Mutating a nanobody against Staphylococcus aureus TcaA

The surface this nanobody covers has two parts: a largely helical stretch near the start of the target chain, and a polar loop with the strand ends that flank it. The target is TcaA, a Staphylococcus aureus membrane protein associated with teicoplanin resistance. All structures and binding outcomes here come from computation, not experiment.

Target sequence: MKNKLIEFFAGYSLANNAAFNQSDFDFVSSYIKKGSSFYDDVKKRVSKGSLMMISSPQIIDAEKHGDKITATVRLINENGKQVDKEYELEQGSQDRLQLIKTSEK

Starting nanobody: EVQLVESGGGVVQPGGSLRLSCVASRITISGDSMAWYRQTPGNQRDWLATIQPSGSTLYADSVKGRFTVSRDNAKNTVYLQMNSLRPEDTALYYCRDMIRFYWGQGTLVTVSS

Predicted structure:
Amino acid sequence: MKNKLIEFFAGYSLANNAAFNQSDFDFVSSYIKKGSSFYDDVKKRVSKGSLMMISSPQIIDAEKHGDKITATVRLINENGKQVDKEYELEQGSQDRLQLIKTSEK
Amino acid sequence: EVQLVESGGGVVQPGGSLRLSCVASRITISGDSMAWYRQTPGNQRDWLATIQPSGSTLYADSVKGRFTVSRDNAKNTVYLQMNSLRPEDTALYYCRDMIRFYWGQGTLVTVSS
Repeated sequence: MKNKLIEFFAGYSLANNAAFNQSDFDFVSSYIKKGSSFYDDVKKRVSKGSLMMISSPQIIDAEKHGDKITATVRLINENGKQVDKEYELEQGSQDRLQLIKTSEK
Repeated sequence: EVQLVESGGGVVQPGGSLRLSCVASRITISGDSMAWYRQTPGNQRDWLATIQPSGSTLYADSVKGRFTVSRDNAKNTVYLQMNSLRPEDTALYYCRDMIRFYWGQGTLVTVSS
């Protein structure tokens, strides 16, 4: 599980930053479950240029509860500061992982 | 069983071109972010390029301008066009589904002087 999350957040961080740098939500859209609050929030932030950047993601902790995964991710944000963010992911059919929610500590 | 099968690898001279294909079976990849990686012996797999369902693309600096990723959703296939190949491009090339974590078996590209 932890290795899948490491690879997921490596891919997601690149896609997220491209979405903001190029003002194009489609770079990241497949990583986020459509219909979730996080999907709408990221889409709005990209459209408004309200930067949210992810550098050097590190999985600090993760728990699985059925089809839901909660991960604490240590990262460098758009201000160059190290922060811890909590993410919720949903595991769908055929091993699909998508983000559904983020929470700040 | 879900499979990603790469093909199109081979031996080519420096400056040459190859086109790699990755065909998916038992999943539909049209809604998924797909990527190409490569690996040399004793090293981690290196990310090269990603293509989104929309067709948007992103490239590693080492291949930007030389490699082009594309997709044909009707054929459930992703492509990597590799131009101006160099000896350092010699590697095992993999495609990957970025949200389901499937890897192919790889296809070998050898660029020899």

Numbering is sequential along each chain, with no antibody scheme applied. Mutations are always in the binder, and each candidate is compared with the baseline, meaning the best design up to that point.

1. R96L changes the binder's Arg96, a CDR3 residue that forms a salt bridge with the target's Glu7. In silico, the variant's affinity is on par with the baseline, which stays in place. Leu96 finds no lasting partner, while binder Ile99 picks up contact with target Ser30. The salt bridge seems dispensable, perhaps because water competes well for those charges.

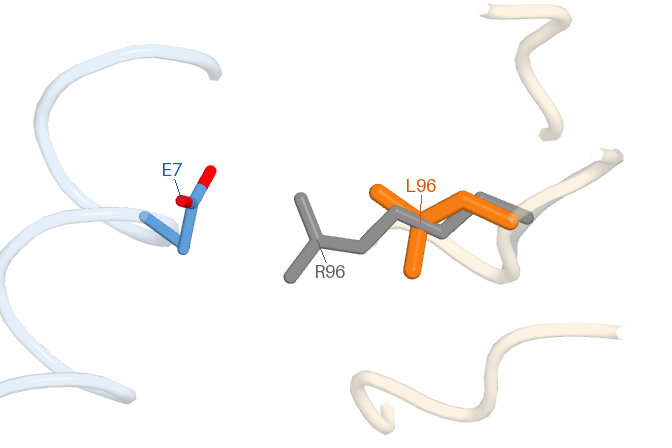
R96L beside target Glu7, with the old side chain in gray, the new one in orange and target residues in blue. Throughout, dashed lines are the polar contacts of just the one model drawn; the discussion ignores those that don't recur across predictions.

2. Y102D replaces a CDR3 tyrosine that hydrogen-bonds to the target's Gln94 backbone and to Asp95, which it also rests against. Predicted affinity after Y102D stands below the baseline's. The variant cannot be placed reliably on the target, so its contacts are unknown. Losing the ring probably hurts, and an acid next to Asp95 would add repulsion.

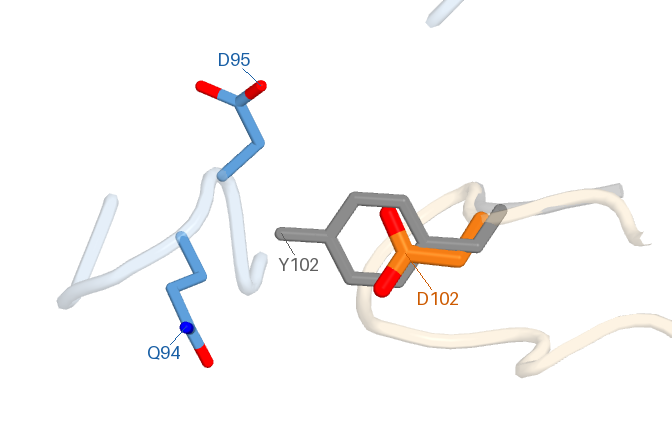
Y102D with target Gln94 and Asp95.

3. L58F alters the CDR2 leucine lying against Leu14 and Ala18 on a target helix. As a result of L58F, predicted affinity is lost. No dependable binding geometry emerges. Phenylalanine is also hydrophobic, so shape is the likelier problem: a rigid ring may not fit where a branched chain does.

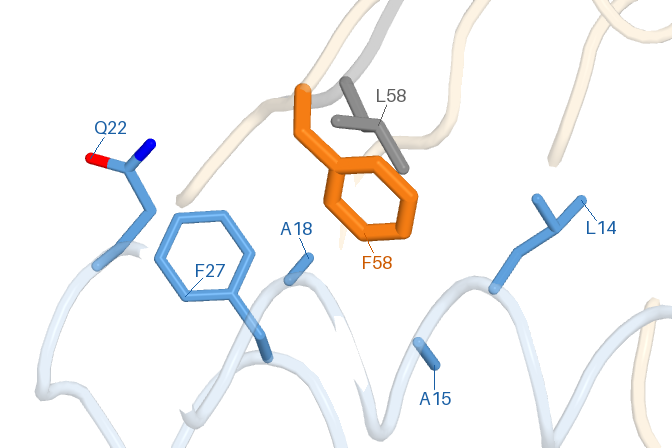
L58F among target Leu14, Ala15, Ala18, Gln22 and Phe27.

4. S56K swaps a CDR2 serine that hydrogen-bonds to target Asp24 and touches Phe27. Against the target, the S56K form is predicted to perform better, and it becomes the baseline. Lys56 makes a salt bridge with Asp24 and keeps the Phe27 contact. Lysine plausibly suits both neighbors, offering a charged tip to the acid and a hydrocarbon stem to the ring.

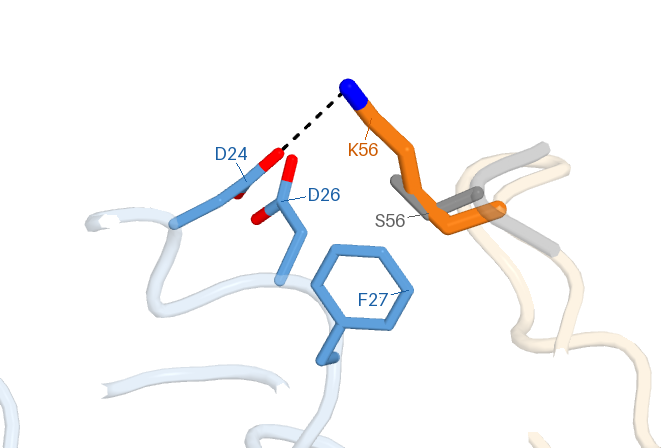
S56K with target Asp24, Asp26 and Phe27.

5. L58A+R100F changes binder Leu58, now against target Ala18 and Phe27, along with Arg100 in CDR3. That arginine hydrogen-bonds to the backbone of target Ser93 and Gln94 and lies against the target's Arg96 despite their like charges. In silico, affinity declines sharply, and the model settles on no convincing complex. Alanine covers less hydrophobic surface and phenylalanine has no side-chain donors, so either could be responsible.

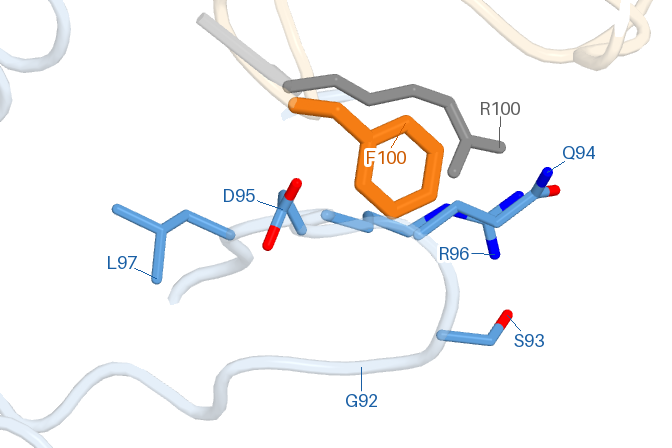
R100F, with the variant laid onto the earlier design's pose, near target Ser93, Gln94, Asp95 and Arg96.

6. L58N+F101Y again replaces binder Leu58, the partner of target Ala18 and Phe27, and adds a hydroxyl to CDR3 Phe101, which sits against target Lys4, Phe8 and Leu97. Computed affinity stands below the baseline's. Asn58 only grazes Ala18 and Gln22, Tyr101 lies against Asn3, Lys4 and Glu7, and binder Ser33 loses its hydrogen bond to target Tyr31. Both mutations bring polarity to hydrophobic contacts, a likely cost that cannot be divided between them.

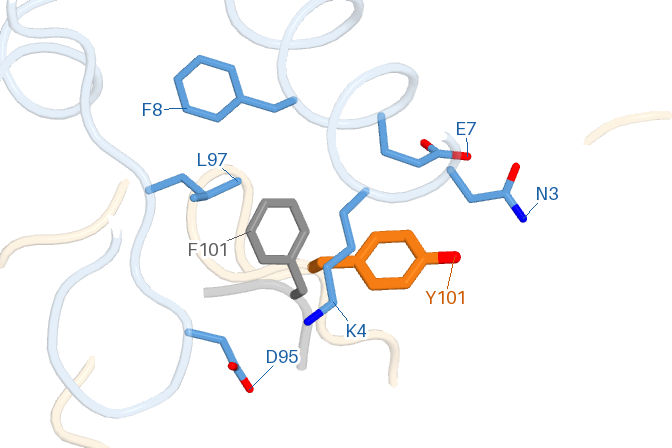
F101Y with target Asn3, Lys4, Glu7, Phe8, Asp95 and Leu97.

7. I99V shortens a CDR3 isoleucine that contacts target Tyr31 and Arg96 and pairs backbone to backbone with Leu97. As a result, predicted affinity is neither gained nor lost, and the baseline keeps isoleucine. Val99 preserves all these interactions, suggesting that either beta-branched side chain will do.

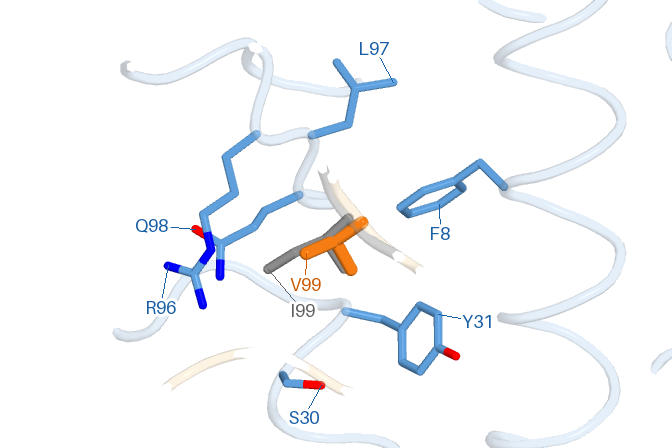
I99V with target Phe8, Ser30, Tyr31, Arg96 and Leu97.

8. R100D reverses the charge of binder Arg100, which bonds to the target's Ser93 and Gln94 backbone and sits beside its Arg96. The R100D form is predicted to perform far worse than the baseline, and its position on the target is uncertain. An acid next to a target arginine sounds attractive, but aspartate is short, cannot donate to backbone carbonyls and may be repelled by target Asp95. Those hydrogen bonds probably outweigh the like-charge penalty.

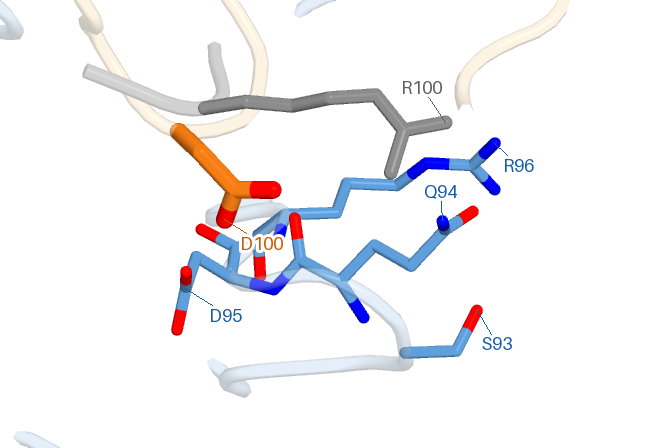
R100D, with the variant laid onto the earlier design's pose, near target Ser93, Gln94, Asp95 and Arg96.

9. I99P puts proline in place of binder Ile99, with its contacts to target Tyr31 and Arg96 and its backbone bond to Leu97. In silico, affinity declines steeply. The backbone bond survives but the side-chain packing goes, as do the contacts of binder Ser33, Pro53 and Phe101 with target Tyr31, Ser30 and Phe8, respectively. Since valine is tolerated, proline's constrained ring probably distorts how the loop sits.

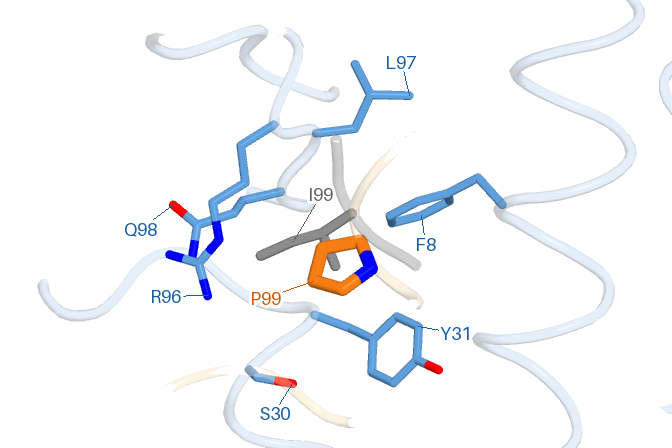
I99P with target Phe8, Ser30, Tyr31, Arg96 and Leu97.

10. P53F replaces the CDR2 proline resting on target Ser30. Predicted affinity after P53F stands far below the baseline's, with no trustworthy arrangement to inspect. The large ring may collide with the helix, or CDR2 may need proline to hold its shape.

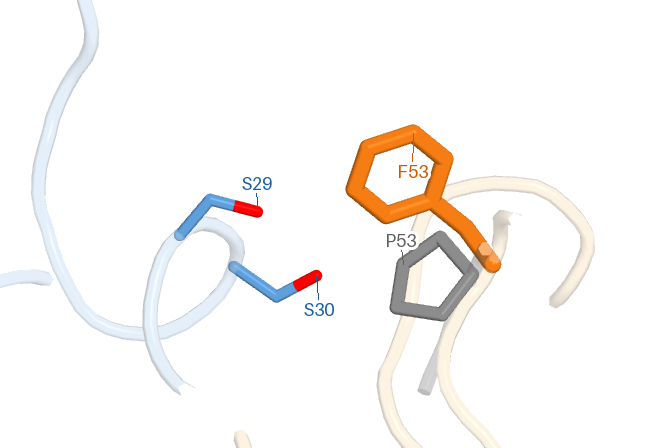
P53F beside target Ser29 and Ser30.

11. S33Y+F101S enlarges CDR1 Ser33, which touches and hydrogen-bonds to target Tyr31, and shrinks binder Phe101, the partner of target Lys4, Phe8 and Leu97. As a result, modelled affinity is lost. Tyr33 bonds to the target backbone at Asp26, Phe27 and Val28 and lies against Phe27, Ser30 and Tyr31, while binder Ile99 also reaches Ser30. Ser101, however, merely brushes Lys4, Glu7 and Phe8. Losing the phenyl ring may outweigh the new contacts, though neither mutation is tested alone.

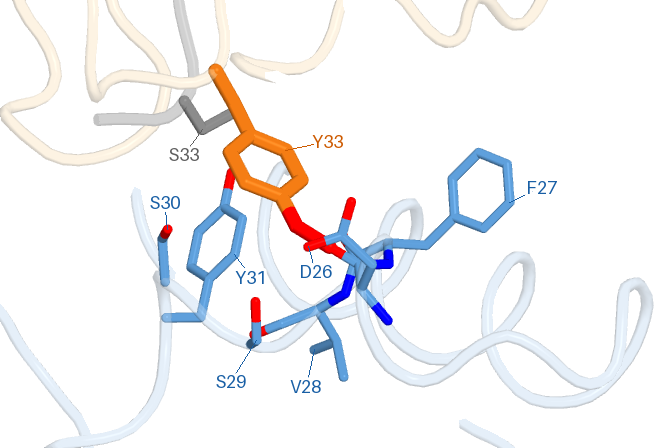
S33Y with the target stretch from Asp26 to Tyr31.

12. T57M changes a CDR2 threonine that only skims target Phe27. The T57M form is predicted to perform on a par with the baseline and is not carried forward. Met57 is just as marginal, so this side chain probably has little to do with the interface.

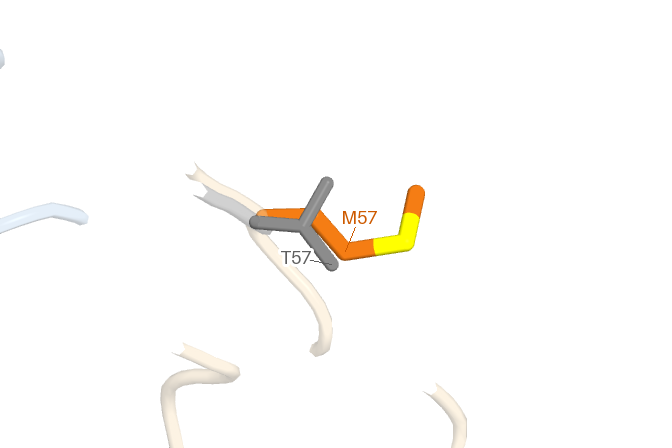
T57M, with no target residue close enough to be drawn.

13. Q52A trims a CDR2 glutamine that lies against target Phe27 and hydrogen-bonds to its backbone. In silico, affinity improves greatly, making this the new baseline. Ala52 contacts Asp26 and Phe27. Binder Ser33 trades its bond to target Tyr31 for a backbone hydrogen bond with Ser30, and binder Ile99 and Tyr102 gain packing with target Ser30 and Gln94, respectively. The smaller side chain may let the whole nanobody seat more snugly, which would be worth more than the glutamine's hydrogen bond.

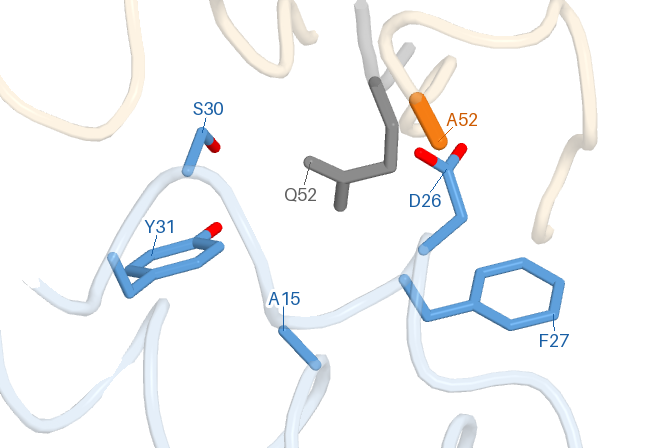
Q52A with target Ala15, Asp26, Phe27, Ser30 and Tyr31.

14. A52S+R100G adds a hydroxyl to binder Ala52, next to target Asp26 and Phe27, and removes the Arg100 side chain that engages target Ser93, Gln94 and Arg96. Computed affinity stands below the baseline's. Ser52 hydrogen-bonds to Asp26, whereas Gly100 hardly reaches Arg96. Binder Ile27 gains contact with target Arg96, but binder Ser54 and Ile99 lose their packing with Asp26 and Ser30. Given candidate 8, the missing arginine is the likelier cause, although serine may contribute.

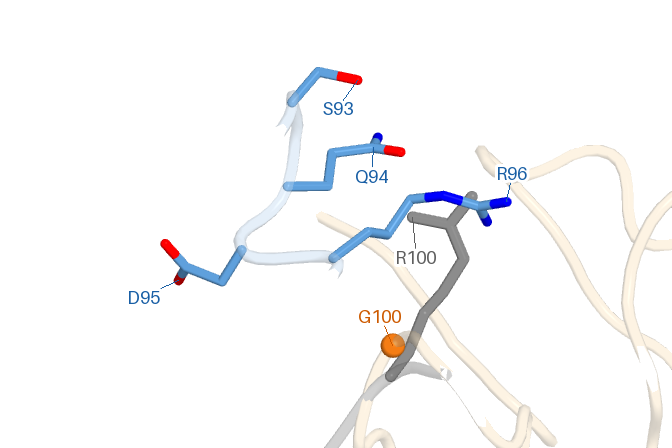
R100G with target Ser93, Gln94, Asp95 and Arg96.

15. S54K+I99V changes CDR2 Ser54, which touches target Asp26 and bonds to it through both backbone and side chain, and binder Ile99, which contacts target Ser30, Tyr31, Arg96 and the Leu97 backbone. As a result, predicted affinity is gained, and both mutations join the baseline. Lys54 keeps the backbone bond and packing with Asp26, while Val99 keeps Tyr31 and the Leu97 bond. A positive charge near Asp26 could help, but no salt bridge appears, so the contacts do not explain the gain. I99V is neutral on an earlier baseline, which points toward lysine without proving it.

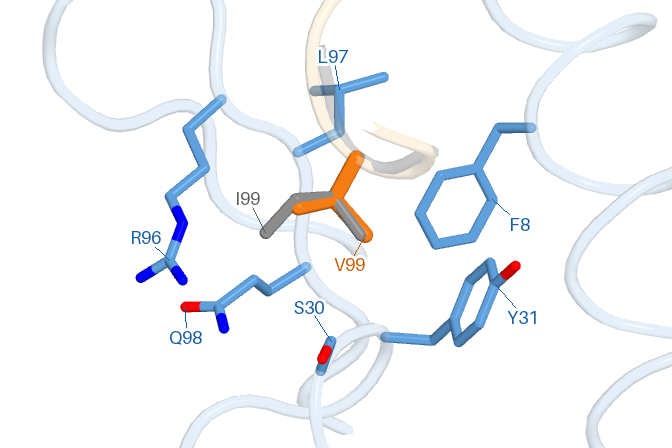
I99V with target Phe8, Ser30, Tyr31, Arg96 and Leu97.

16. D32Y replaces the CDR1 aspartate that forms a salt bridge with the target's Arg96. The D32Y form is predicted to perform far worse than the baseline. Tyr32 still touches and hydrogen-bonds to that arginine, but binder Val2 leaves target Gln94, and binder Ser33 and Arg100 lose their bonds to Ser30 and Ser93. The acid probably anchors target Arg96 and offsets the nearby charge of binder Arg100, which a bulky neutral ring cannot do.

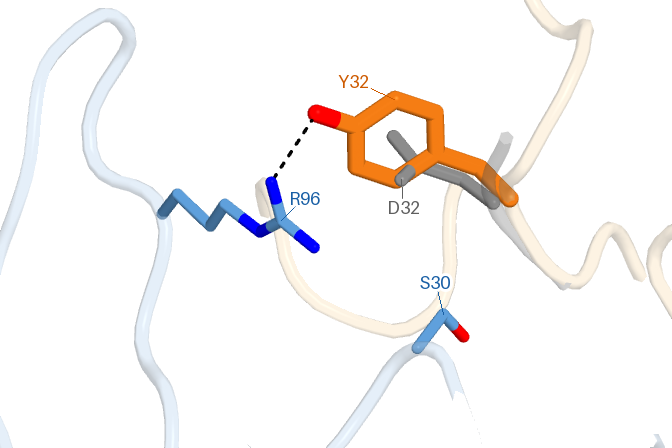
D32Y with target Ser30 and Arg96.

17. D32Y+K56R replaces binder Asp32, the partner of target Arg96, together with Lys56, which bridges to target Asp24 and touches Phe27. In silico, affinity declines heavily. Arg56 retains both interactions and adds a hydrogen bond to Gln22, while Tyr32 meets Arg96 as before. Binder Phe101 gains target Glu7, but Val2 loses Gln94, and Arg100 exchanges its bonds to the loop backbone for a different one to Gln94. D32Y alone causes a large predicted drop, so we learn only that K56R does not rescue it.

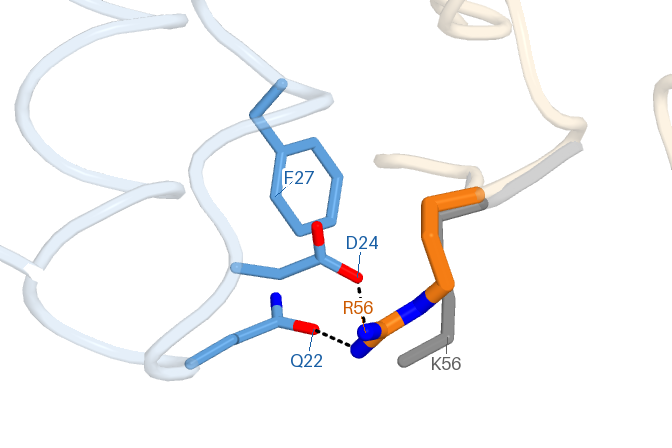
K56R with target Gln22, Asp24 and Phe27.

18. Y102R changes binder Tyr102, which now lies against target Gln94 and Asp95 and bonds to the Gln94 backbone. Predicted affinity after Y102R stands below the baseline's. Arg102 forms a salt bridge with Asp95 but gives up Gln94, binder Arg26 loses its backbone bond to Gln94, and Phe101 loses contact with Asp95. With aspartate also disfavored here, tyrosine's packing and hydrogen bonding seem more useful than either charge.

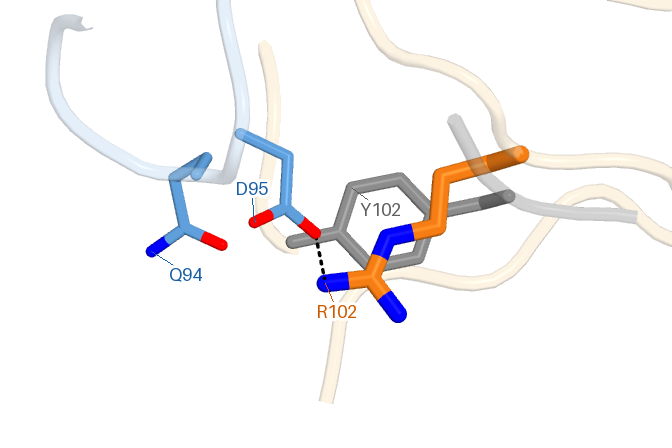
Y102R with target Gln94 and Asp95.

The best design overall is candidate 15, carrying Q52A+S54K+S56K+I99V. It is predicted to bind far better than the starting nanobody, with a confidently modelled interface.

Final sequence: EVQLVESGGGVVQPGGSLRLSCVASRITISGDSMAWYRQTPGNQRDWLATIAPKGKTLYADSVKGRFTVSRDNAKNTVYLQMNSLRPEDTALYYCRDMVRFYWGQGTLVTVSS

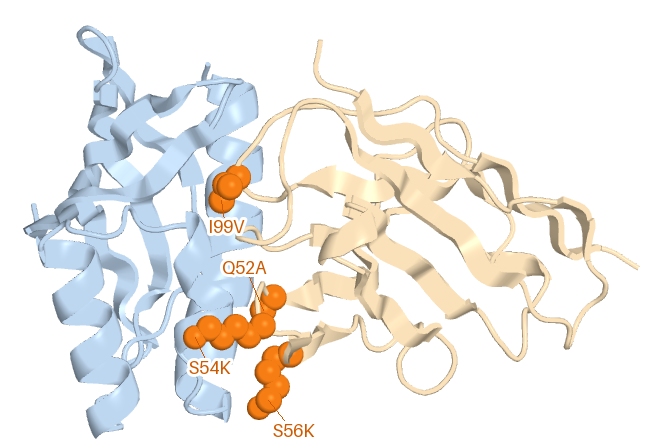
The whole final complex, with the target in pale blue, the binder in pale orange and side chains that differ from the start as orange spheres.

So what does TcaA want? At its Ser93 to Leu97 segment, the predictions favor an acid at binder position 32 for the target's Arg96, arginine at 100 for the loop backbone, and tyrosine at 102 for Gln94 and Asp95. They favor valine or isoleucine at 99, beside target Tyr31 and Leu97. Phenylalanine at 101, against target Phe8 and Leu97, also looks preferable, though it is only changed in double mutants.

Along the target's helical surface, the predictions favor a small alanine at binder position 52, proline at 53, lysine at 56 for Asp24, and leucine at 58 for Ala18 and Phe27. Lysine at 54, near Asp26, is favored at least in combination with Val99. Binder positions 57 and 96 tolerate the substitutions tried. The predictions argue against aromatic rings at 32, 53 and 58, proline at 99, and giving up Arg100 or Tyr102 for the sake of an apparent charge match.